# Side-chain replacements in a minibinder against a glutaredoxin-like protein

The starting design is an 86-residue helical minibinder that rests its second and third helices, and the loop between them, against a glutaredoxin-like protein of the TM0996/MTH895 family. None of these designs has been made or tested here; all structures and binding outcomes are computed.

Target sequence: MKDIRVFGPGCGRCQQAYELVLRVVDRLGFEADVRKVDDMLEMLRLNVLATPTIVVDGEVKFAGRVPSEAELERSLNA

Starting design: SRRRLRELEREFHRKHRALERAVARFKRESPDREAYRRFASAARNIKEFYEGGTLDRDDLEALQENIEFLIMMIDHAFRRIEEALQ

Structure prediction before any mutation:
Amino acid sequence: MKDIRVFGPGCGRCQQAYELVLRVVDRLGFEADVRKVDDMLEMLRLNVLATPTIVVDGEVKFAGRVPSEAELERSLNA
Amino acid sequence: SRRRLRELEREFHRKHRALERAVARFKRESPDREAYRRFASAARNIKEFYEGGTLDRDDLEALQENIEFLIMMIDHAFRRIEEALQ
């Protein structure tokens, strides 16, 4: 089961990224724990400097942009 | 607009300087102090994020949102430090 975190303060792009992750995970049939993280202290401790930031199993896959569906699929299959 | 972006950059710069001063005054060692110091150092050159390709320089909405995020992070860090200094 993959652990997917979408970091951001609830801005429009952060919401878009979160919804994109949910859609791709559902379409591909992954078992995943998808959470939106907007806690400022946690983001500060993790040195998040750009949002949205998508972290899969502890590895930063995208920072500062909403990926395309194809980019996200490739990163989840790697 | 570019005018709004420049306004945000000025606000960020003012607040970043205030944060650097607050971190320097915060002498107690803690995991949070190191996190504040690291953030203040990494955010010093916001242009490097734009020029380094992390953010798209032509996407003004994304740039504004990210600078607003960084300002929120500074405000949060400043409040936490000031509370710890009381």

Helix 3 supplies most of the interface. Its Phe69, Leu70, Met72 and Met73 cover a hydrophobic patch that includes target Pro9, Met40, Met43, Leu44 and Leu49. Nearby, binder Asn66 hydrogen-bonds to the target's backbone, while binder Asp59 and Glu65 form salt bridges with target Arg13. Below, residues belong to the binder unless identified as the target's.

1. Phe69 in helix 3 lies against target Pro9, Met43, Val48, Leu49 and Thr51. What does F69H do to binding? It is predicted to weaken binding greatly, and no reliable bound arrangement emerges. Histidine's smaller, more polar ring is probably a poor match for this largely nonpolar site.

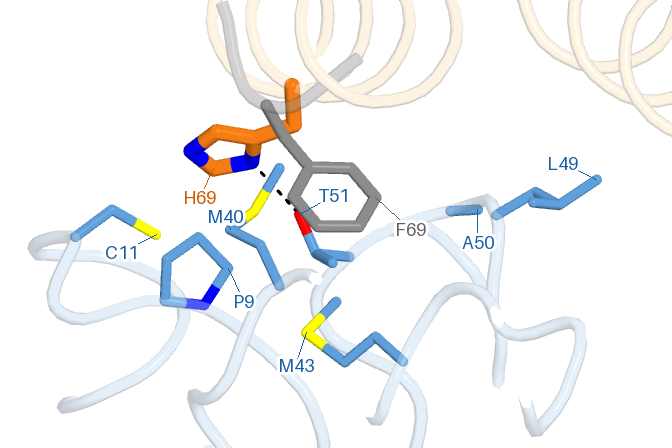
F69H is shown with the old side chain in gray, the new one in orange, and target residues including Pro9, Met43 and Leu49 in blue. The close-ups each come from a single predicted structure, whose polar contacts are dashed; only those that persist from model to model count as bonds in the text.

2. Asn66 hydrogen-bonds to the backbone of target Leu49 and Thr51, and Met73 touches target Met40, Met43 and Leu44. Do N66D and M73F together make a better binder? No, the prediction is a far worse one that cannot be docked with confidence. Aspartate cannot donate hydrogen bonds as asparagine does, and phenylalanine is stiffer than methionine, so either replacement could be responsible.

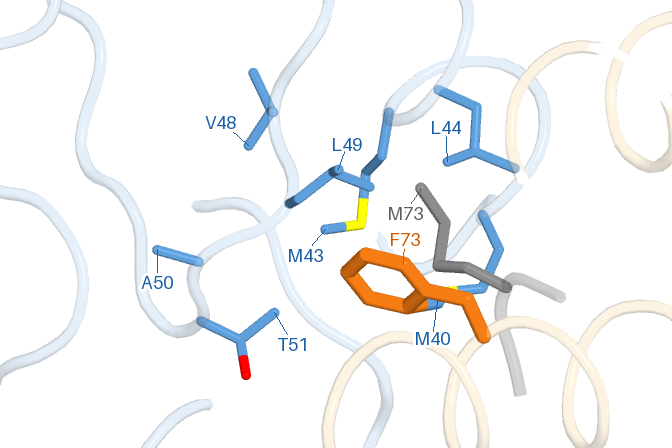
M73F is shown beside target Met40, Met43 and Leu44.

3. F69I puts a branched side chain where the ring meets target Pro9, Met43 and Leu49. Is a colleague right to think it binds more poorly than the starting design? Yes, predicted binding is much poorer, and the binder's placement becomes uncertain. Hydrophobicity alone seems insufficient here without the ring's shape and reach.

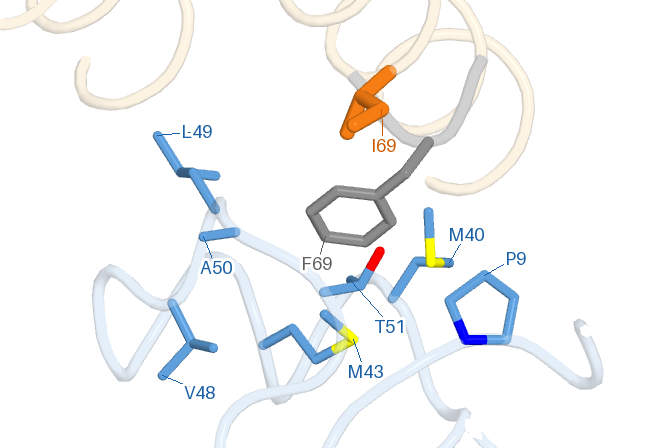
F69I is shown among target Pro9, Met43, Leu49 and Thr51.

4. Leu55 in the loop touches target Gly64, and Glu65 in helix 3 pairs with target Arg13. Would you expect L55N with E65M to destabilise the complex? Yes, the modelled complex is severely destabilised and has no dependable geometry. Removing either the nonpolar loop contact or the salt bridge could explain this.

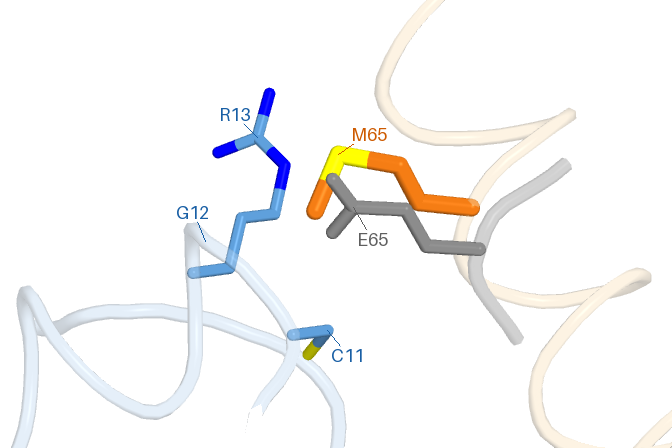
E65M, laid onto the earlier design's pose, is shown near target Cys11, Gly12 and Arg13.

5. Tyr36 in helix 2 rests on target Leu44, and Phe69 sits in the hydrophobic patch. Should Y36F with F69E count as a gain-of-binding design? No, it is predicted to lose binding heavily, with no trustworthy fit to the target. Burying glutamate's charge is the likelier cause, though the two replacements are not separated.

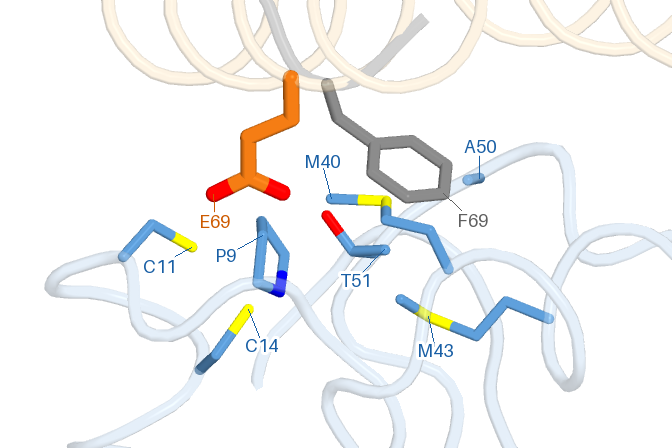
F69E, laid onto the earlier design's pose, is shown near target Pro9, Met43 and Thr51.

6. Asp56, in the loop before helix 3, has no lasting contact with the target. What does D56P do to binding? It strengthens predicted binding and is carried forward. Pro56 only grazes target Gly64, but Asn66 gains a hydrogen bond to that residue's backbone, and Phe69 reaches target Met40 and Ala50. Meanwhile, Asp32 and Ala35 leave target Arg45, and Tyr36 leaves target Leu44. Proline may stiffen the loop in a shape that seats helix 3 better.

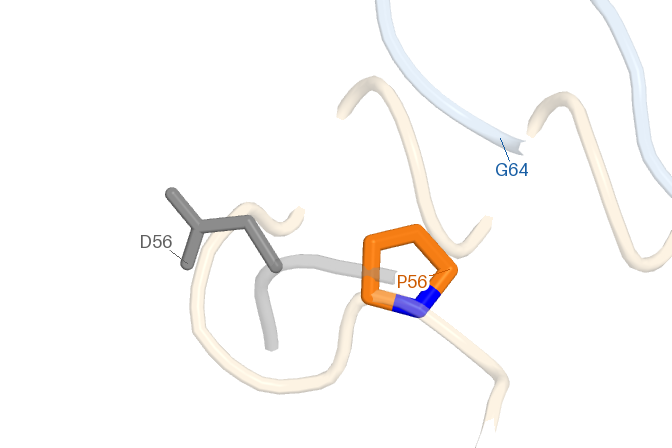
D56P is shown next to target Gly64.

7. Glu65 now touches target Cys11 as well as forming its salt bridge with target Arg13. Does E65Q improve the binder? No, it is computed to be far worse than the best design so far, with no convincing binding mode. Glutamine keeps the size but removes the charge, which suggests that the attraction to arginine matters here.

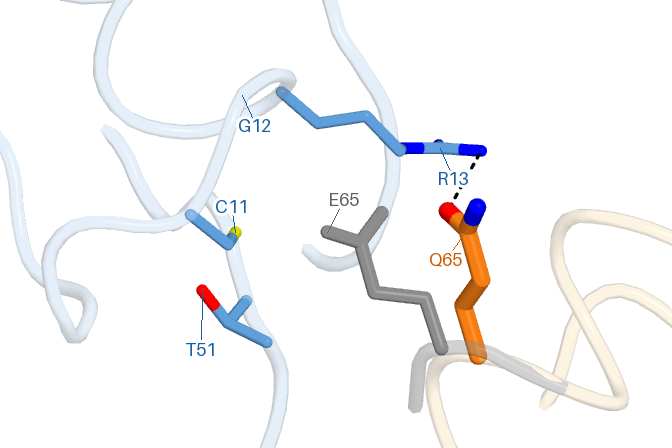
E65Q is shown with target Cys11, Arg13 and Thr51.

8. Met73 in helix 3 lies against target Met40, Met43 and Leu44. Is it true that M73I binds more poorly than the best design so far? No, predicted binding is comparable, and methionine stays. Ile73 keeps target Met40 and trades the other contacts for target Leu49, while His76 loses target Leu41. This part of the patch appears to accept different aliphatic shapes.

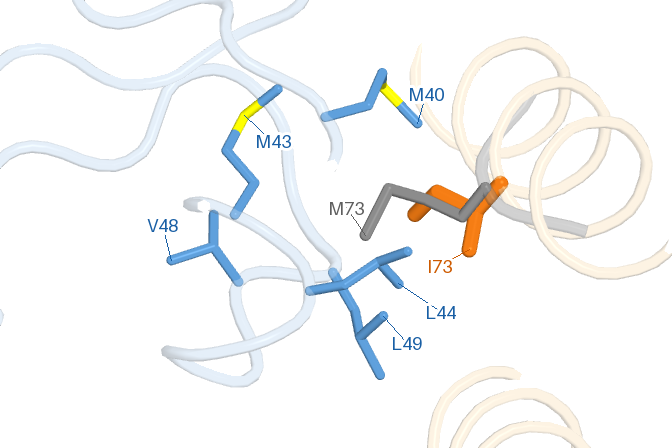
M73I is shown among target Met40, Met43, Leu44 and Leu49.

9. Ile46 in helix 2 only brushes target Leu44 and Leu49. Would you expect I46V to destabilise the complex? Yes, the predicted destabilisation is large. Val46 makes no persistent target contact, and His76 loses target Leu41. These small changes do not readily explain so large an effect.

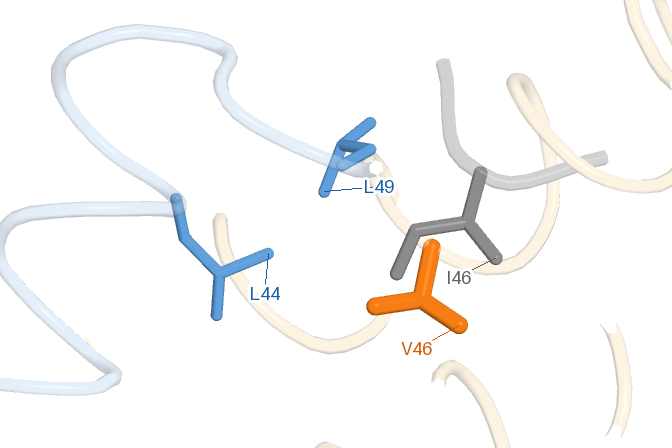
I46V is shown with target Leu44 and Leu49.

10. The binder's Phe49, in helix 2, contacts the target's Leu49 and Ala50. Should F49T be considered a gain-of-binding replacement? Yes, the predicted gain is large, and F49T joins D56P in the best design so far. Thr49 still touches target Leu49, and Ile46 and Met73 now settle against that leucine too. Removing the bulky ring may let the surrounding side chains close in.

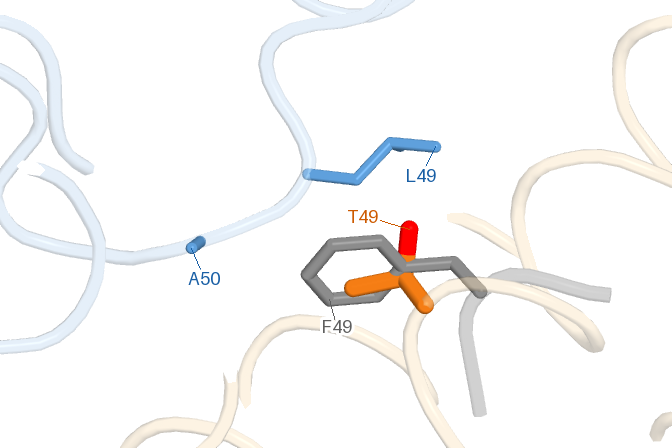
The binder's F49T is shown beside target Leu49 and Ala50.

11. Phe69 now spans target Pro9, Met40, Met43, Leu49, Ala50 and Thr51. How does F69T affect binding? It weakens predicted binding. Thr69 reaches only target Pro9. Elsewhere, Asn45 loses its hydrogen bond to target Asn47, Glu65 loses target Cys11, and Ile46 shifts from target Leu49 to target Leu44. Threonine is probably too short to fill the site.

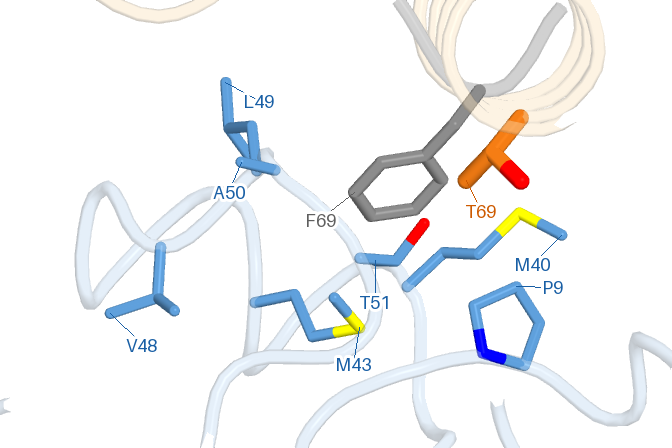
F69T is shown among target Pro9, Met40, Met43 and Leu49.

12. F69Y adds a hydroxyl to the same ring in the hydrophobic patch. Does it make a better binder? No, a much worse one is predicted. Tyr69 keeps most of the ring's contacts and hydrogen-bonds to the backbone of target Val48, but it loses target Met40, and Asn66 no longer nestles against target Thr51. The new bond probably fails to repay the cost of burying a hydroxyl in a snug site.

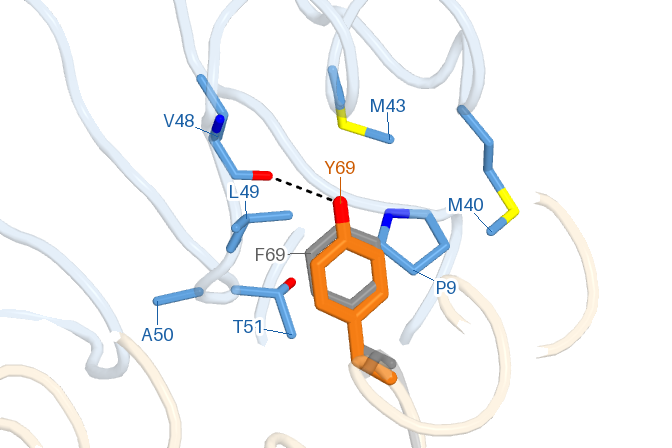
F69Y is shown with target Pro9, Met40, Val48 and Thr51.

13. Met73 now touches target Met40, Met43, Leu44 and Leu49. Is a colleague right to suspect that M73W binds more poorly than the best design so far? Yes, computed binding is weaker. Trp73 keeps those contacts and adds a hydrogen bond to the backbone of target Val48. However, Phe69, Met72 and His76 lose target Met40, Pro9 and Leu41, respectively, suggesting that the large indole displaces its neighbours.

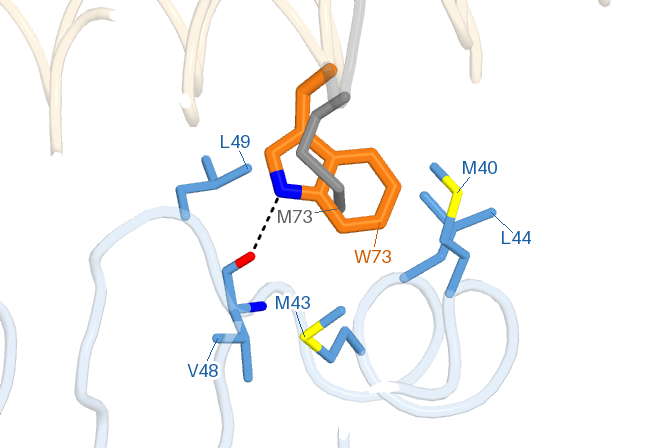
M73W is shown among target Met40, Met43, Leu44, Val48 and Leu49.

14. Toward the end of helix 3, His76 touches target Met40 and Leu41, while Arg80 has no regular partner on the target. Would you expect H76L with R80L to destabilise the complex? No, the modelled complex is more stable, and both replacements are kept. Leu76 covers target Met40, Leu41 and Leu44, and Leu80 skims those leucines, although Met72 loses target Pro9. A longer nonpolar face plausibly suits this target helix, but neither replacement can be credited alone.

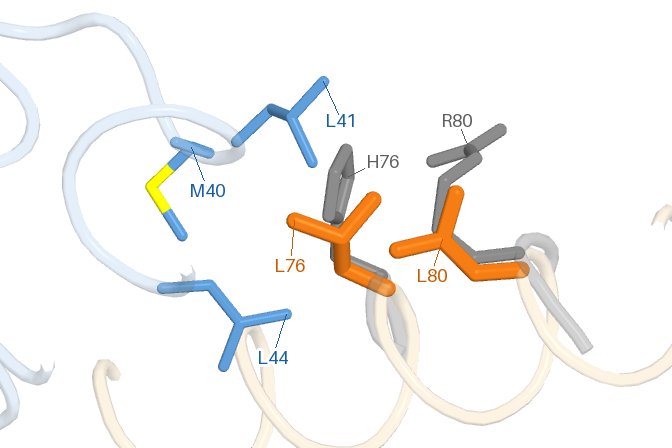
H76L and R80L are shown with target Met40, Leu41 and Leu44.

15. Glu61 in helix 3 lies along target Arg13 and forms a salt bridge with it. Should E61Q count as a gain-of-binding replacement? No, its predicted effect is neutral, and glutamate stays. Gln61 makes only glancing contact with the arginine. This bridge may be dispensable because Asp59 and Glu65 already supply negative charge there.

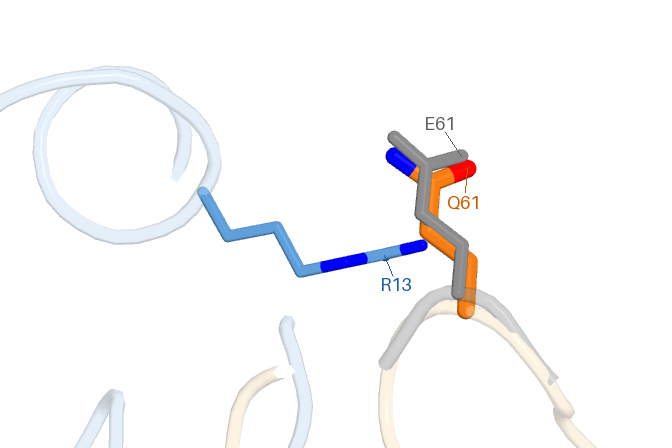
E61Q is shown beside target Arg13.

16. Asn66 in helix 3 hydrogen-bonds to the backbone of target Thr51 and Gly64. What does N66Q do to binding? It sharply weakens predicted binding. Gln66 bonds to target Thr51 but no longer to target Gly64. Thr54, Glu65 and Phe69 also lose their packing against target Ala63, Arg13 and Ala50, respectively. The extra methylene probably makes the side chain too long for this gap.

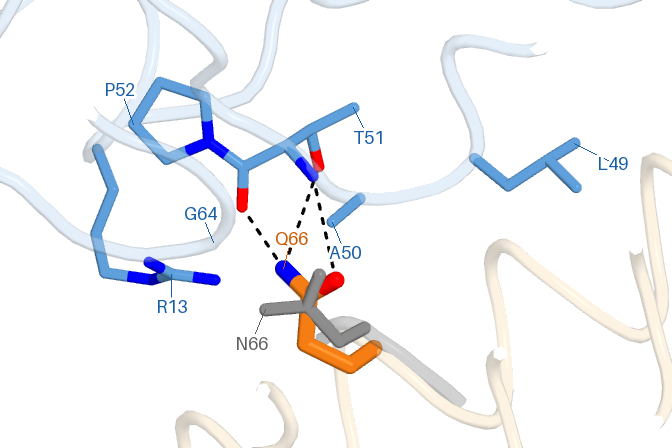
N66Q is shown near target Arg13, Ala50, Thr51 and Gly64.

17. N66H puts a ring in place of the amide that links target Thr51 and Gly64. Is the result a better binder? No, it is predicted to be far worse. His66 touches target Thr51 and bonds to its backbone, but misses target Gly64. Although Leu80 gains target Leu41, Thr54 loses target Ala63, and Glu61 and Glu65 loosen their hold on target Arg13. Asparagine's compact geometry again seems important.

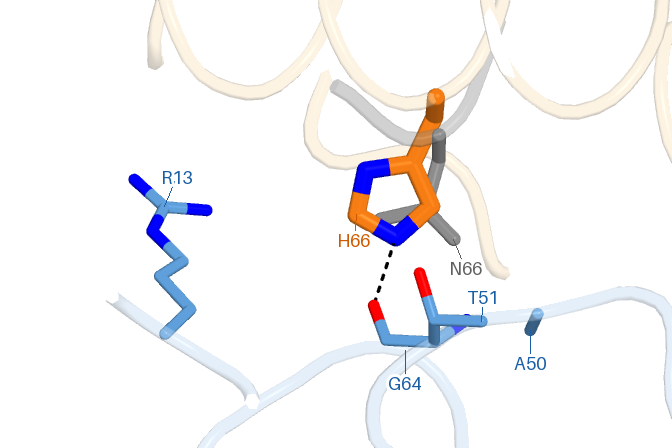
N66H is shown with target Arg13, Ala50, Thr51 and Gly64.

18. Leu70 in helix 3 rests against target Leu49. Is it true that L70I binds more poorly than the best design so far? No, binding is expected to be comparable, and leucine stays. Ile70 meets target Leu49 only lightly, perhaps at little cost because other binder residues also surround it.

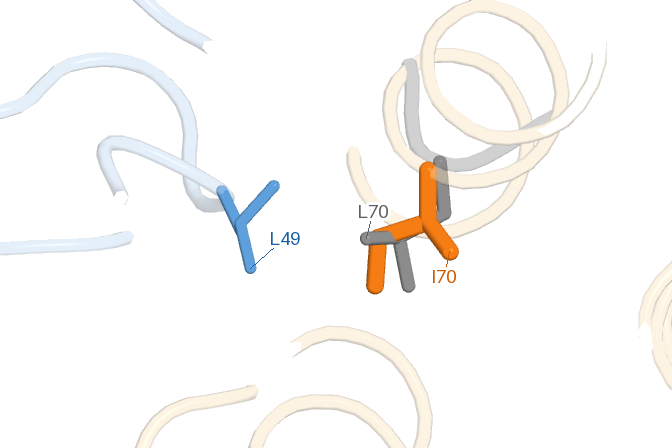
L70I is shown next to target Leu49.

19. Met73 still contacts target Met40, Met43, Leu44 and Leu49. Would you expect M73L to destabilise the complex? No, predicted stability is about the same, and the replacement is not kept. Leu73 retains all those contacts except target Met43. As with isoleucine, a medium-sized nonpolar side chain appears sufficient.

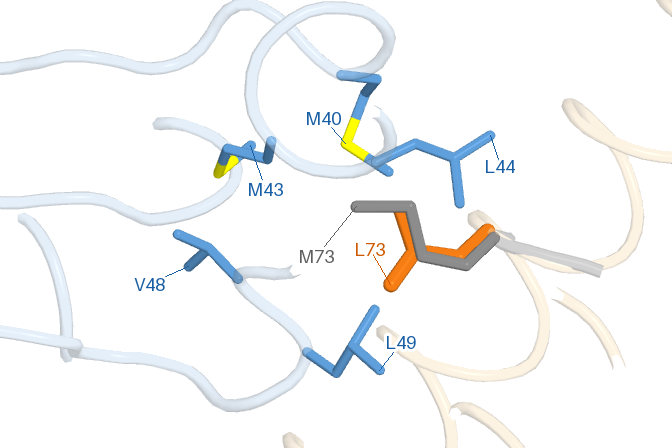
M73L is shown among target Met40, Met43, Leu44 and Leu49.

The best design overall carries F49T, D56P, H76L and R80L. It is predicted to bind far better than the starting design, and its interface is modelled with confidence.

Final design: SRRRLRELEREFHRKHRALERAVARFKRESPDREAYRRFASAARNIKETYEGGTLPRDDLEALQENIEFLIMMIDLAFRLIEEALQ

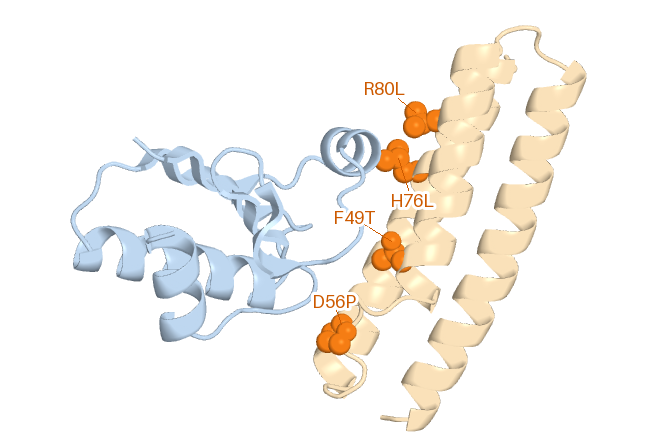
The whole final complex is shown with the target in pale blue, the binder in pale orange, and side chains that differ from the start as orange spheres.

Against this target, the predictions favor a closely fitted hydrophobic face with specific polar contacts beside it. Phenylalanine at binder position 69 anchors that face between target Pro9, Met43 and Leu49. Asparagine at 66 links the backbone of target Thr51 and Gly64, and glutamate at 65 pairs with target Arg13, whereas the charge at binder position 61 is optional.

Around these positions, the predictions favor isoleucine over valine at 46, threonine over phenylalanine at 49, proline in the loop at 56, and leucines at 76 and 80 taken together. Position 73 accepts methionine, leucine or isoleucine, and position 70 accepts leucine or isoleucine. They argue against smaller or more polar side chains at 69, larger ones at 66, loss of the charge at 65, and tryptophan at 73. An added hydrogen bond in the hydrophobic patch, as with Tyr69 or Trp73, is not expected to help when it comes at the expense of the surrounding fit.